Client: My target is a polyketide cyclase from Pseudonocardiaceae: MTIHWPRGLSPEETSLHTRNELVVSTDAEVIWKMLVDARSWPDWYRNARGVELDDAVVLGPGTRFRWTTFNIRVDCIVTFFDPQRELGWTGTAFGTHGHHRWLLTPRSDGTTHVATEETQRGFLPAVAGAWLRPCLLHWHQRWLEGLDLSGSVHP

My starting nanobody is: EVQLVESGGGVVQPGRSLRLSCAASGFSFSDNRLHWVRQAPGKGLEWIGNIDSFGKTYYNPSLKSLVTISRDDSTNTLYLQMNSLRAEDTAIYYCAKDRRRRGGYYSLDGLDYWGKGTLVTVSS

Predicted structure:
Amino acid sequence: MTIHWPRGLSPEETSLHTRNELVVSTDAEVIWKMLVDARSWPDWYRNARGVELDDAVVLGPGTRFRWTTFNIRVDCIVTFFDPQRELGWTGTAFGTHGHHRWLLTPRSDGTTHVATEETQRGFLPAVAGAWLRPCLLHWHQRWLEGLDLSGSVHP
Amino acid sequence: EVQLVESGGGVVQPGRSLRLSCAASGFSFSDNRLHWVRQAPGKGLEWIGNIDSFGKTYYNPSLKSLVTISRDDSTNTLYLQMNSLRAEDTAIYYCAKDRRRRGGYYSLDGLDYWGKGTLVTVSS
């Protein structure tokens, strides 16, 4: 698996790193459309609220957006964008700065392996990382499960 | 019709600077947001930054101190200035036209037209 992290935000350079994965029962095009349609995340991911995009309908290269997750407002910019394959954004929030990436790998049986990873640095992950990590792992798995359930009915 | 042609790539020593150009035709250059993106060997596409029709720039936070994007609407040319180059900056550099337009334009998938790219190799 190729690792694409911005300078300073790799797992080796940060104090908090999570990785979740799931084989999703649909193709990468459907999953991609769900991921880039960030304003619709709250419809299928309970830990997302108030998603706002600057001057865009869906996520694209350099799109600025903000949203609430874990009751924290996060300001984000899309920095990696390879359609149907890789989506990544860098985010800044309460005491933390980090990068969140998604990697989609089509499988020969028509399913898609989806990995989502996050790194964080700053005061919050430095002092509370041991508590934050299980919370992130739990909710990011819910995010992946939401893709699987919703992707099979998405038009 | 729509054409984007990058130039200025080549082999450069670490620590040096390089300016890339992108000549555009076939669309309303002055009305469009324009992007620089790069792809290092064996890696995915990394967004460098963009510049809107008013000249306002936005940058990848990890590259912001190293790059400057500018445009010349009189010559339909986009520029990327890169400073303090390192081996990890070796990549094919692309300019691209944003599908989204200022003023309420609807865009589904980001960048619709790309150049062929110009190779920058940072090597001692």

Where does it sit?

Consultant: On the target's loop and strand at D55 to T63, the strand at I77 to D82, and the region around R7. Binder framework residues L45, E46 and W47 lie along the second stretch, while binder R33 forms a salt bridge with target D55. Numbering is sequential along each chain, not an antibody scheme. All structures and binding effects here are a prediction model's plausible guesses, not measurements.

Client: What about L108->Y + D109->G in the binder's CDR3?

Consultant: Both old residues graze target V58, and D109 also grazes F81. The predicted effect is positive, so this candidate becomes the parent, the base for further mutations. The pose shifts, Y108 rests against target F81, and G109 skims the target's loop. Glycine probably allows a close approach while tyrosine supplies aromatic packing, but their contributions cannot be separated.

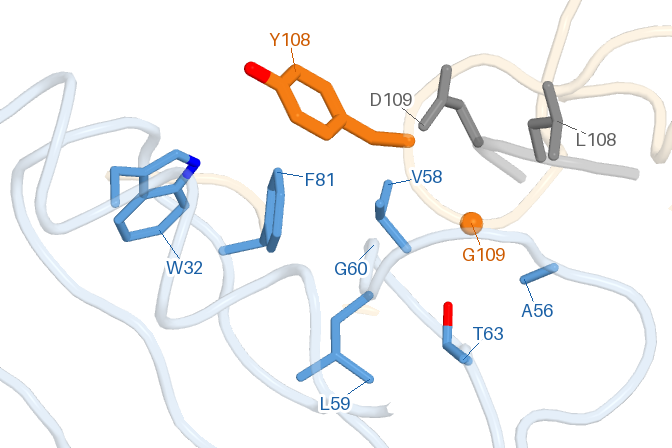
L108->Y + D109->G near target V58, T63 and F81, with old side chains gray, new ones orange and target residues blue. Each close-up shows one of several predicted models, with close polar atoms joined by dashes; only those that persist from model to model count as bonds in the text.

Client: And Y108->F + L111->V?

Consultant: Y108 leans on target F81, and L111 brushes target P61. This scores below the parent. The binder shifts, F108 moves onto target G60 and P61, and V111 has no stable contact. Either the lost hydroxyl or the shorter aliphatic side chain could be responsible.

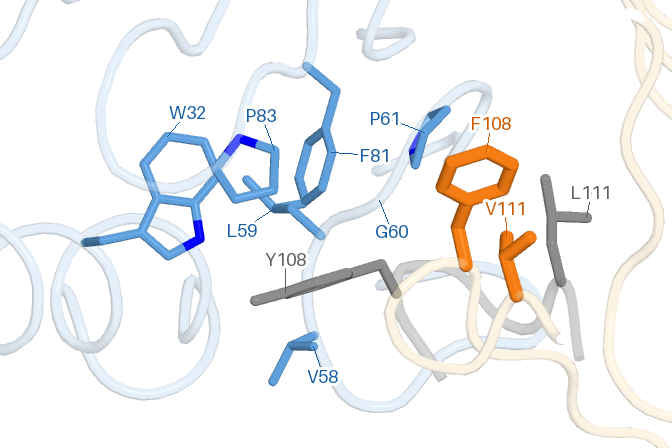
Y108->F + L111->V near target G60, P61 and F81.

Client: What does R33->H do in CDR1?

Consultant: R33 pairs with target D55. The mutation is predicted to be very harmful, and no reliable pose emerges. Histidine is shorter and mostly neutral, so it probably cannot sustain the salt bridge.

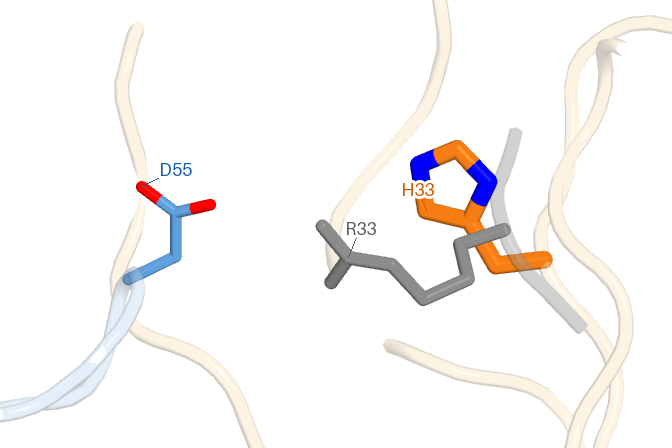
R33->H beside target D55.

Client: How about K56->E + Y108->I?

Consultant: K56, in CDR2, has no consistent partner, while Y108 meets target F81. The predicted effect is strongly negative, and the binder cannot be placed with confidence. Ring loss, charge reversal or both may be to blame.

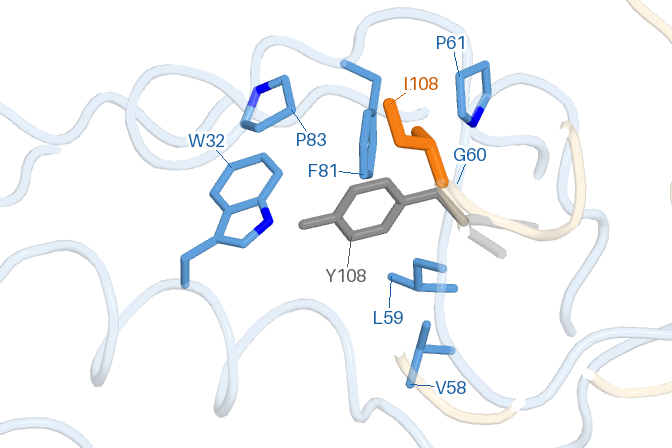
Y108->I near target V58, P61, F81 and P83.

Client: And Y108->W + G110->D?

Consultant: Beside Y108's contact with target F81, G110 lightly touches target D55. The candidate scores far below the parent, with no trustworthy pose. Tryptophan may be too bulky, and aspartate may repel target D55.

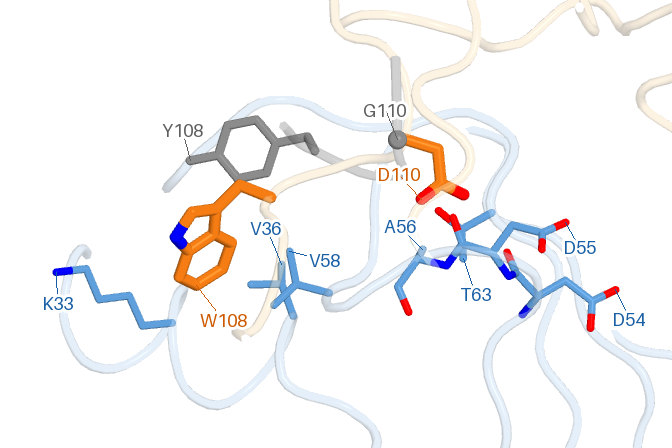
Y108->W + G110->D, overlaid on the parent's pose, near target D54, D55 and V58.

Client: What happens with D98->A?

Consultant: This CDR3 residue makes no lasting target contact. The modelled interface improves, and this becomes the parent. A98 also stays off the target, while binder S62 replaces binder R86 against target R7. The contacts do not explain the gain; an indirect effect on CDR3's shape is possible.

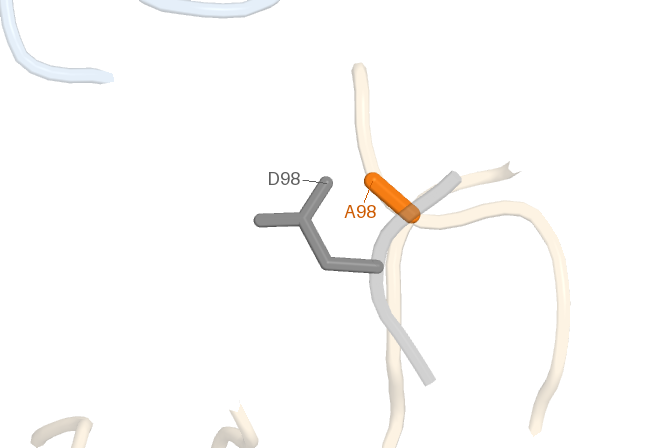
D98->A, with no target residue close enough to draw.

Client: What about R101->W + Y106->N?

Consultant: Within CDR3, R101 has no regular partner, and Y106 lies against target D55 and A56. The predicted effect is negative. W101 finds no partner either, and N106 only grazes target D55. Lost aromatic packing may matter, though the tryptophan could also contribute.

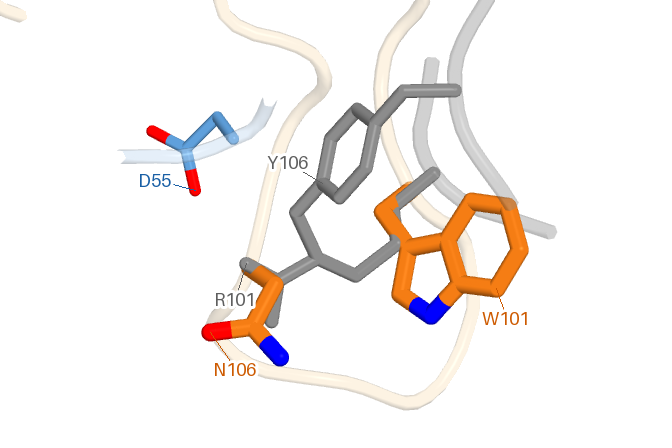
R101->W + Y106->N, with target D55 shown.

Client: And Y108->I + G109->S?

Consultant: In this parent, Y108 sits against target V57, and G109 skims target V58 to P61 and T63. The modelled interface deteriorates sharply. I108 gains a backbone hydrogen bond with target V58, S109 keeps light contacts, and binder Y106 leaves target D55 and A56 for V57. The new bond apparently cannot offset losing the ring, crowding position 109, or both.

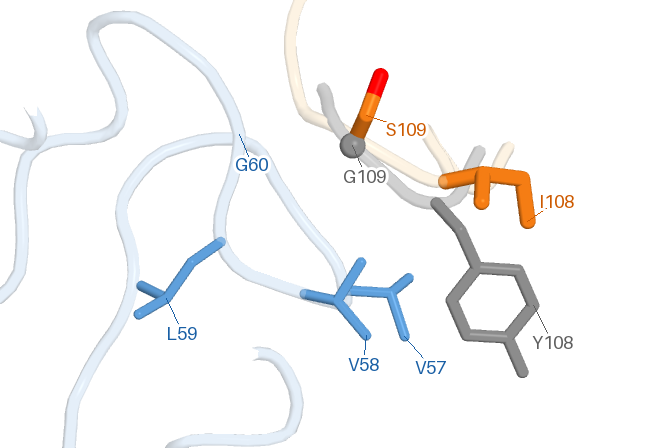
Y108->I + G109->S along target V57 to G60.

Client: How does F54->K + Y58->T fare?

Consultant: Neither CDR2 residue steadily touches the target in the parent. The pair is predicted to be helpful and is carried forward. T58 brushes target I77, K54 has no stable partner, and binder Y106 loses its packing against target D55. The smaller threonine may fit better beside the strand, but such light contact explains little, and neither mutation is assessed alone.

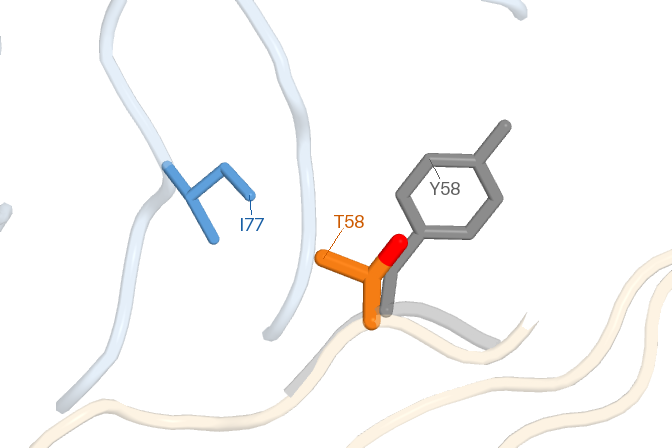
Y58->T beside target I77.

Client: What about G109->T + G110->I?

Consultant: Both glycines skim the target's loop, including D55 and A56. This scores far below the parent. I110 presses against target A56 and T63, but T109 retains only a faint touch on V58. The branched side chains probably hold CDR3 away from the surface or restrict its backbone.

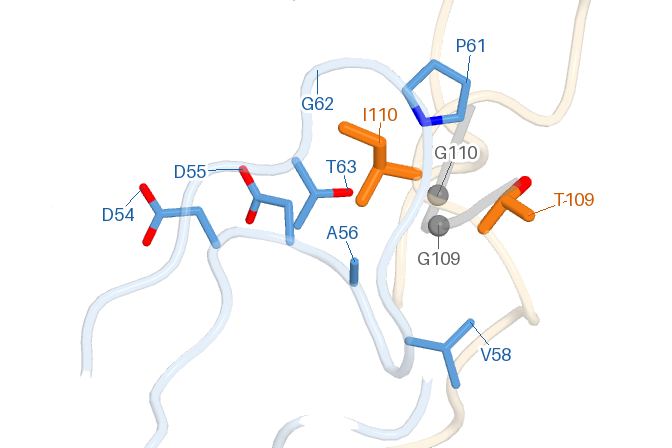
G109->T + G110->I near target A56, V58 and T63.

Client: And G110->E alone?

Consultant: G110 lies lightly against target D55 and A56. The mutation is predicted to be harmful. The pose shifts, E110 just reaches target P83, and binder L45 leaves target P61, although binder E88 gains a salt bridge with target R7. Added bulk, perhaps with repulsion from target D55, likely dislodges the loop.

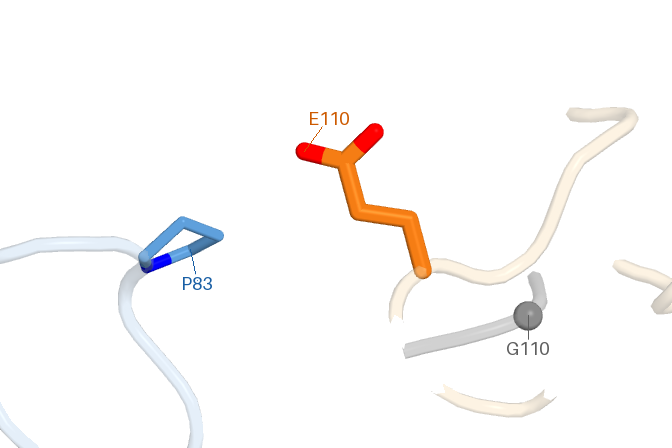
G110->E near target P83.

Client: What does R101->Y + Y108->D do?

Consultant: R101 remains unengaged, while Y108 now nestles against target P61, F81 and P83. The modelled interface deteriorates. Y101 makes no lasting contact, and D108 merely grazes target V57 and V58. A small, charged side chain is probably a poor match for that nonpolar patch.

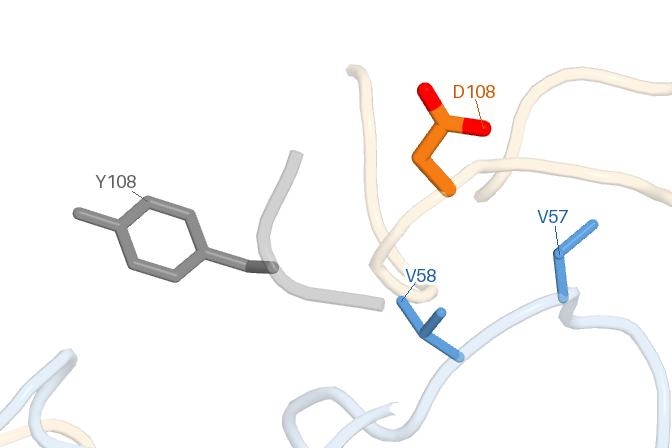
Y108->D near target V57 and V58.

Client: How about R101->H + Y106->M?

Consultant: R101 has no consistent contact, and Y106 now only brushes target V57. The pair is predicted to be harmless but no better, so the parent stays. H101 is likewise unengaged, and M106 keeps the light touch, suggesting neither original side chain is essential in this parent.

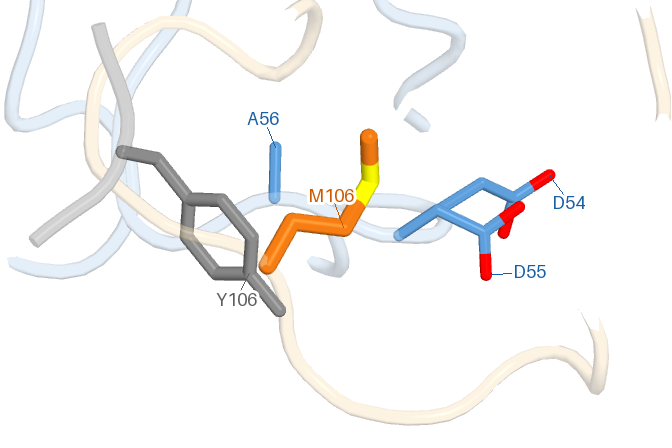
Y106->M near target D54, D55 and A56.

Client: And H35->Q + R101->L?

Consultant: H35, in CDR1, just reaches target G62, and R101 has no fixed partner. The predicted effect is negative. Q35 grazes target P61 and L101 grazes target V57, but the pose moves and binder L45 loses target P61. That displacement may outweigh new contacts elsewhere, such as binder Y105 against target D55.

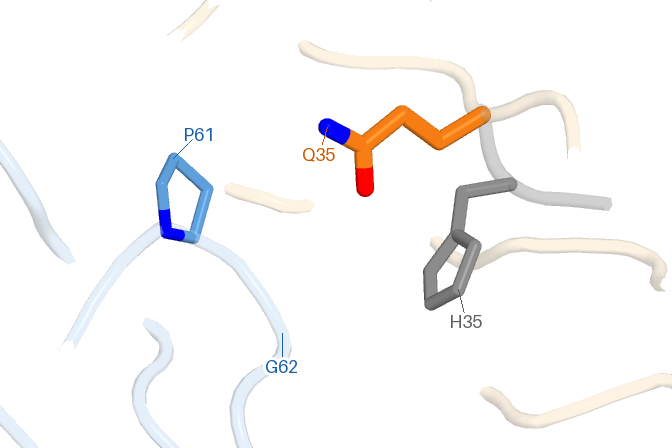
H35->Q beside target P61 and G62.

Client: What about T58->Y + Y108->I?

Consultant: T58 brushes target I77, and Y108 covers target P61, F81 and P83. The candidate scores below the parent. Y58 only skims target R64, and I108 only target V57. Leaving the nonpolar patch is a likely cost, though restoring Y58 may add to it.

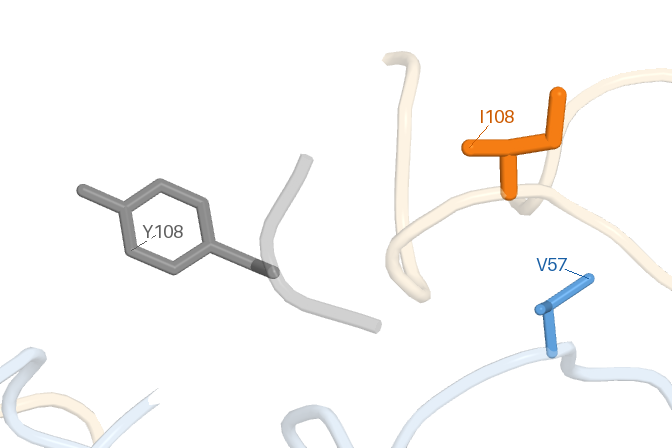
Y108->I near target V57.

Client: Which candidate comes out best overall?

Consultant: The one carrying F54->K + Y58->T + D98->A + L108->Y + D109->G. It scores far above the start and has a confidently predicted interface: EVQLVESGGGVVQPGRSLRLSCAASGFSFSDNRLHWVRQAPGKGLEWIGNIDSKGKTTYNPSLKSLVTISRDDSTNTLYLQMNSLRAEDTAIYYCAKARRRRGGYYSYGGLDYWGKGTLVTVSS

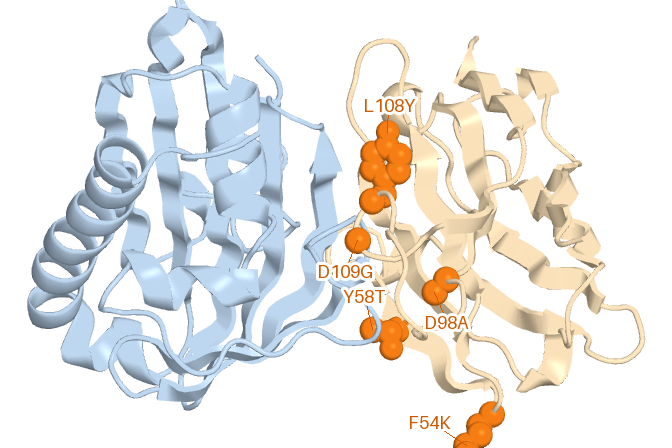
The final complex, with the target pale blue, the binder pale orange and side chains differing from the start as orange spheres.

Client: So what does this target want from a binder?

Consultant: The predictions favor a framework paired with the target's strand, with backbone hydrogen bonds from binder L45 to target F81 and binder W47 to target T79. Binder E46 and N60 rest on target F80 and T79, and binder S65 hydrogen-bonds to target R7. Target P61 is the hub, surrounded by the binder's hydrophobic and aromatic L45, W47, Y108, L111 and W114.

In CDR3, they favor tyrosine at 108 and glycines at 109 and 110. Every candidate replacing Y108 scores lower, though each also carries another mutation. They also prefer alanine to aspartate at binder position 98, and arginine to histidine at 33, even though its salt bridge is not among the final design's main contacts. Binder positions 101 and 106 tolerate some change.

For predicted binding, avoid bulk at 109 and 110, acidic side chains at 108 or 110, and changes that pull binder L45 off target P61.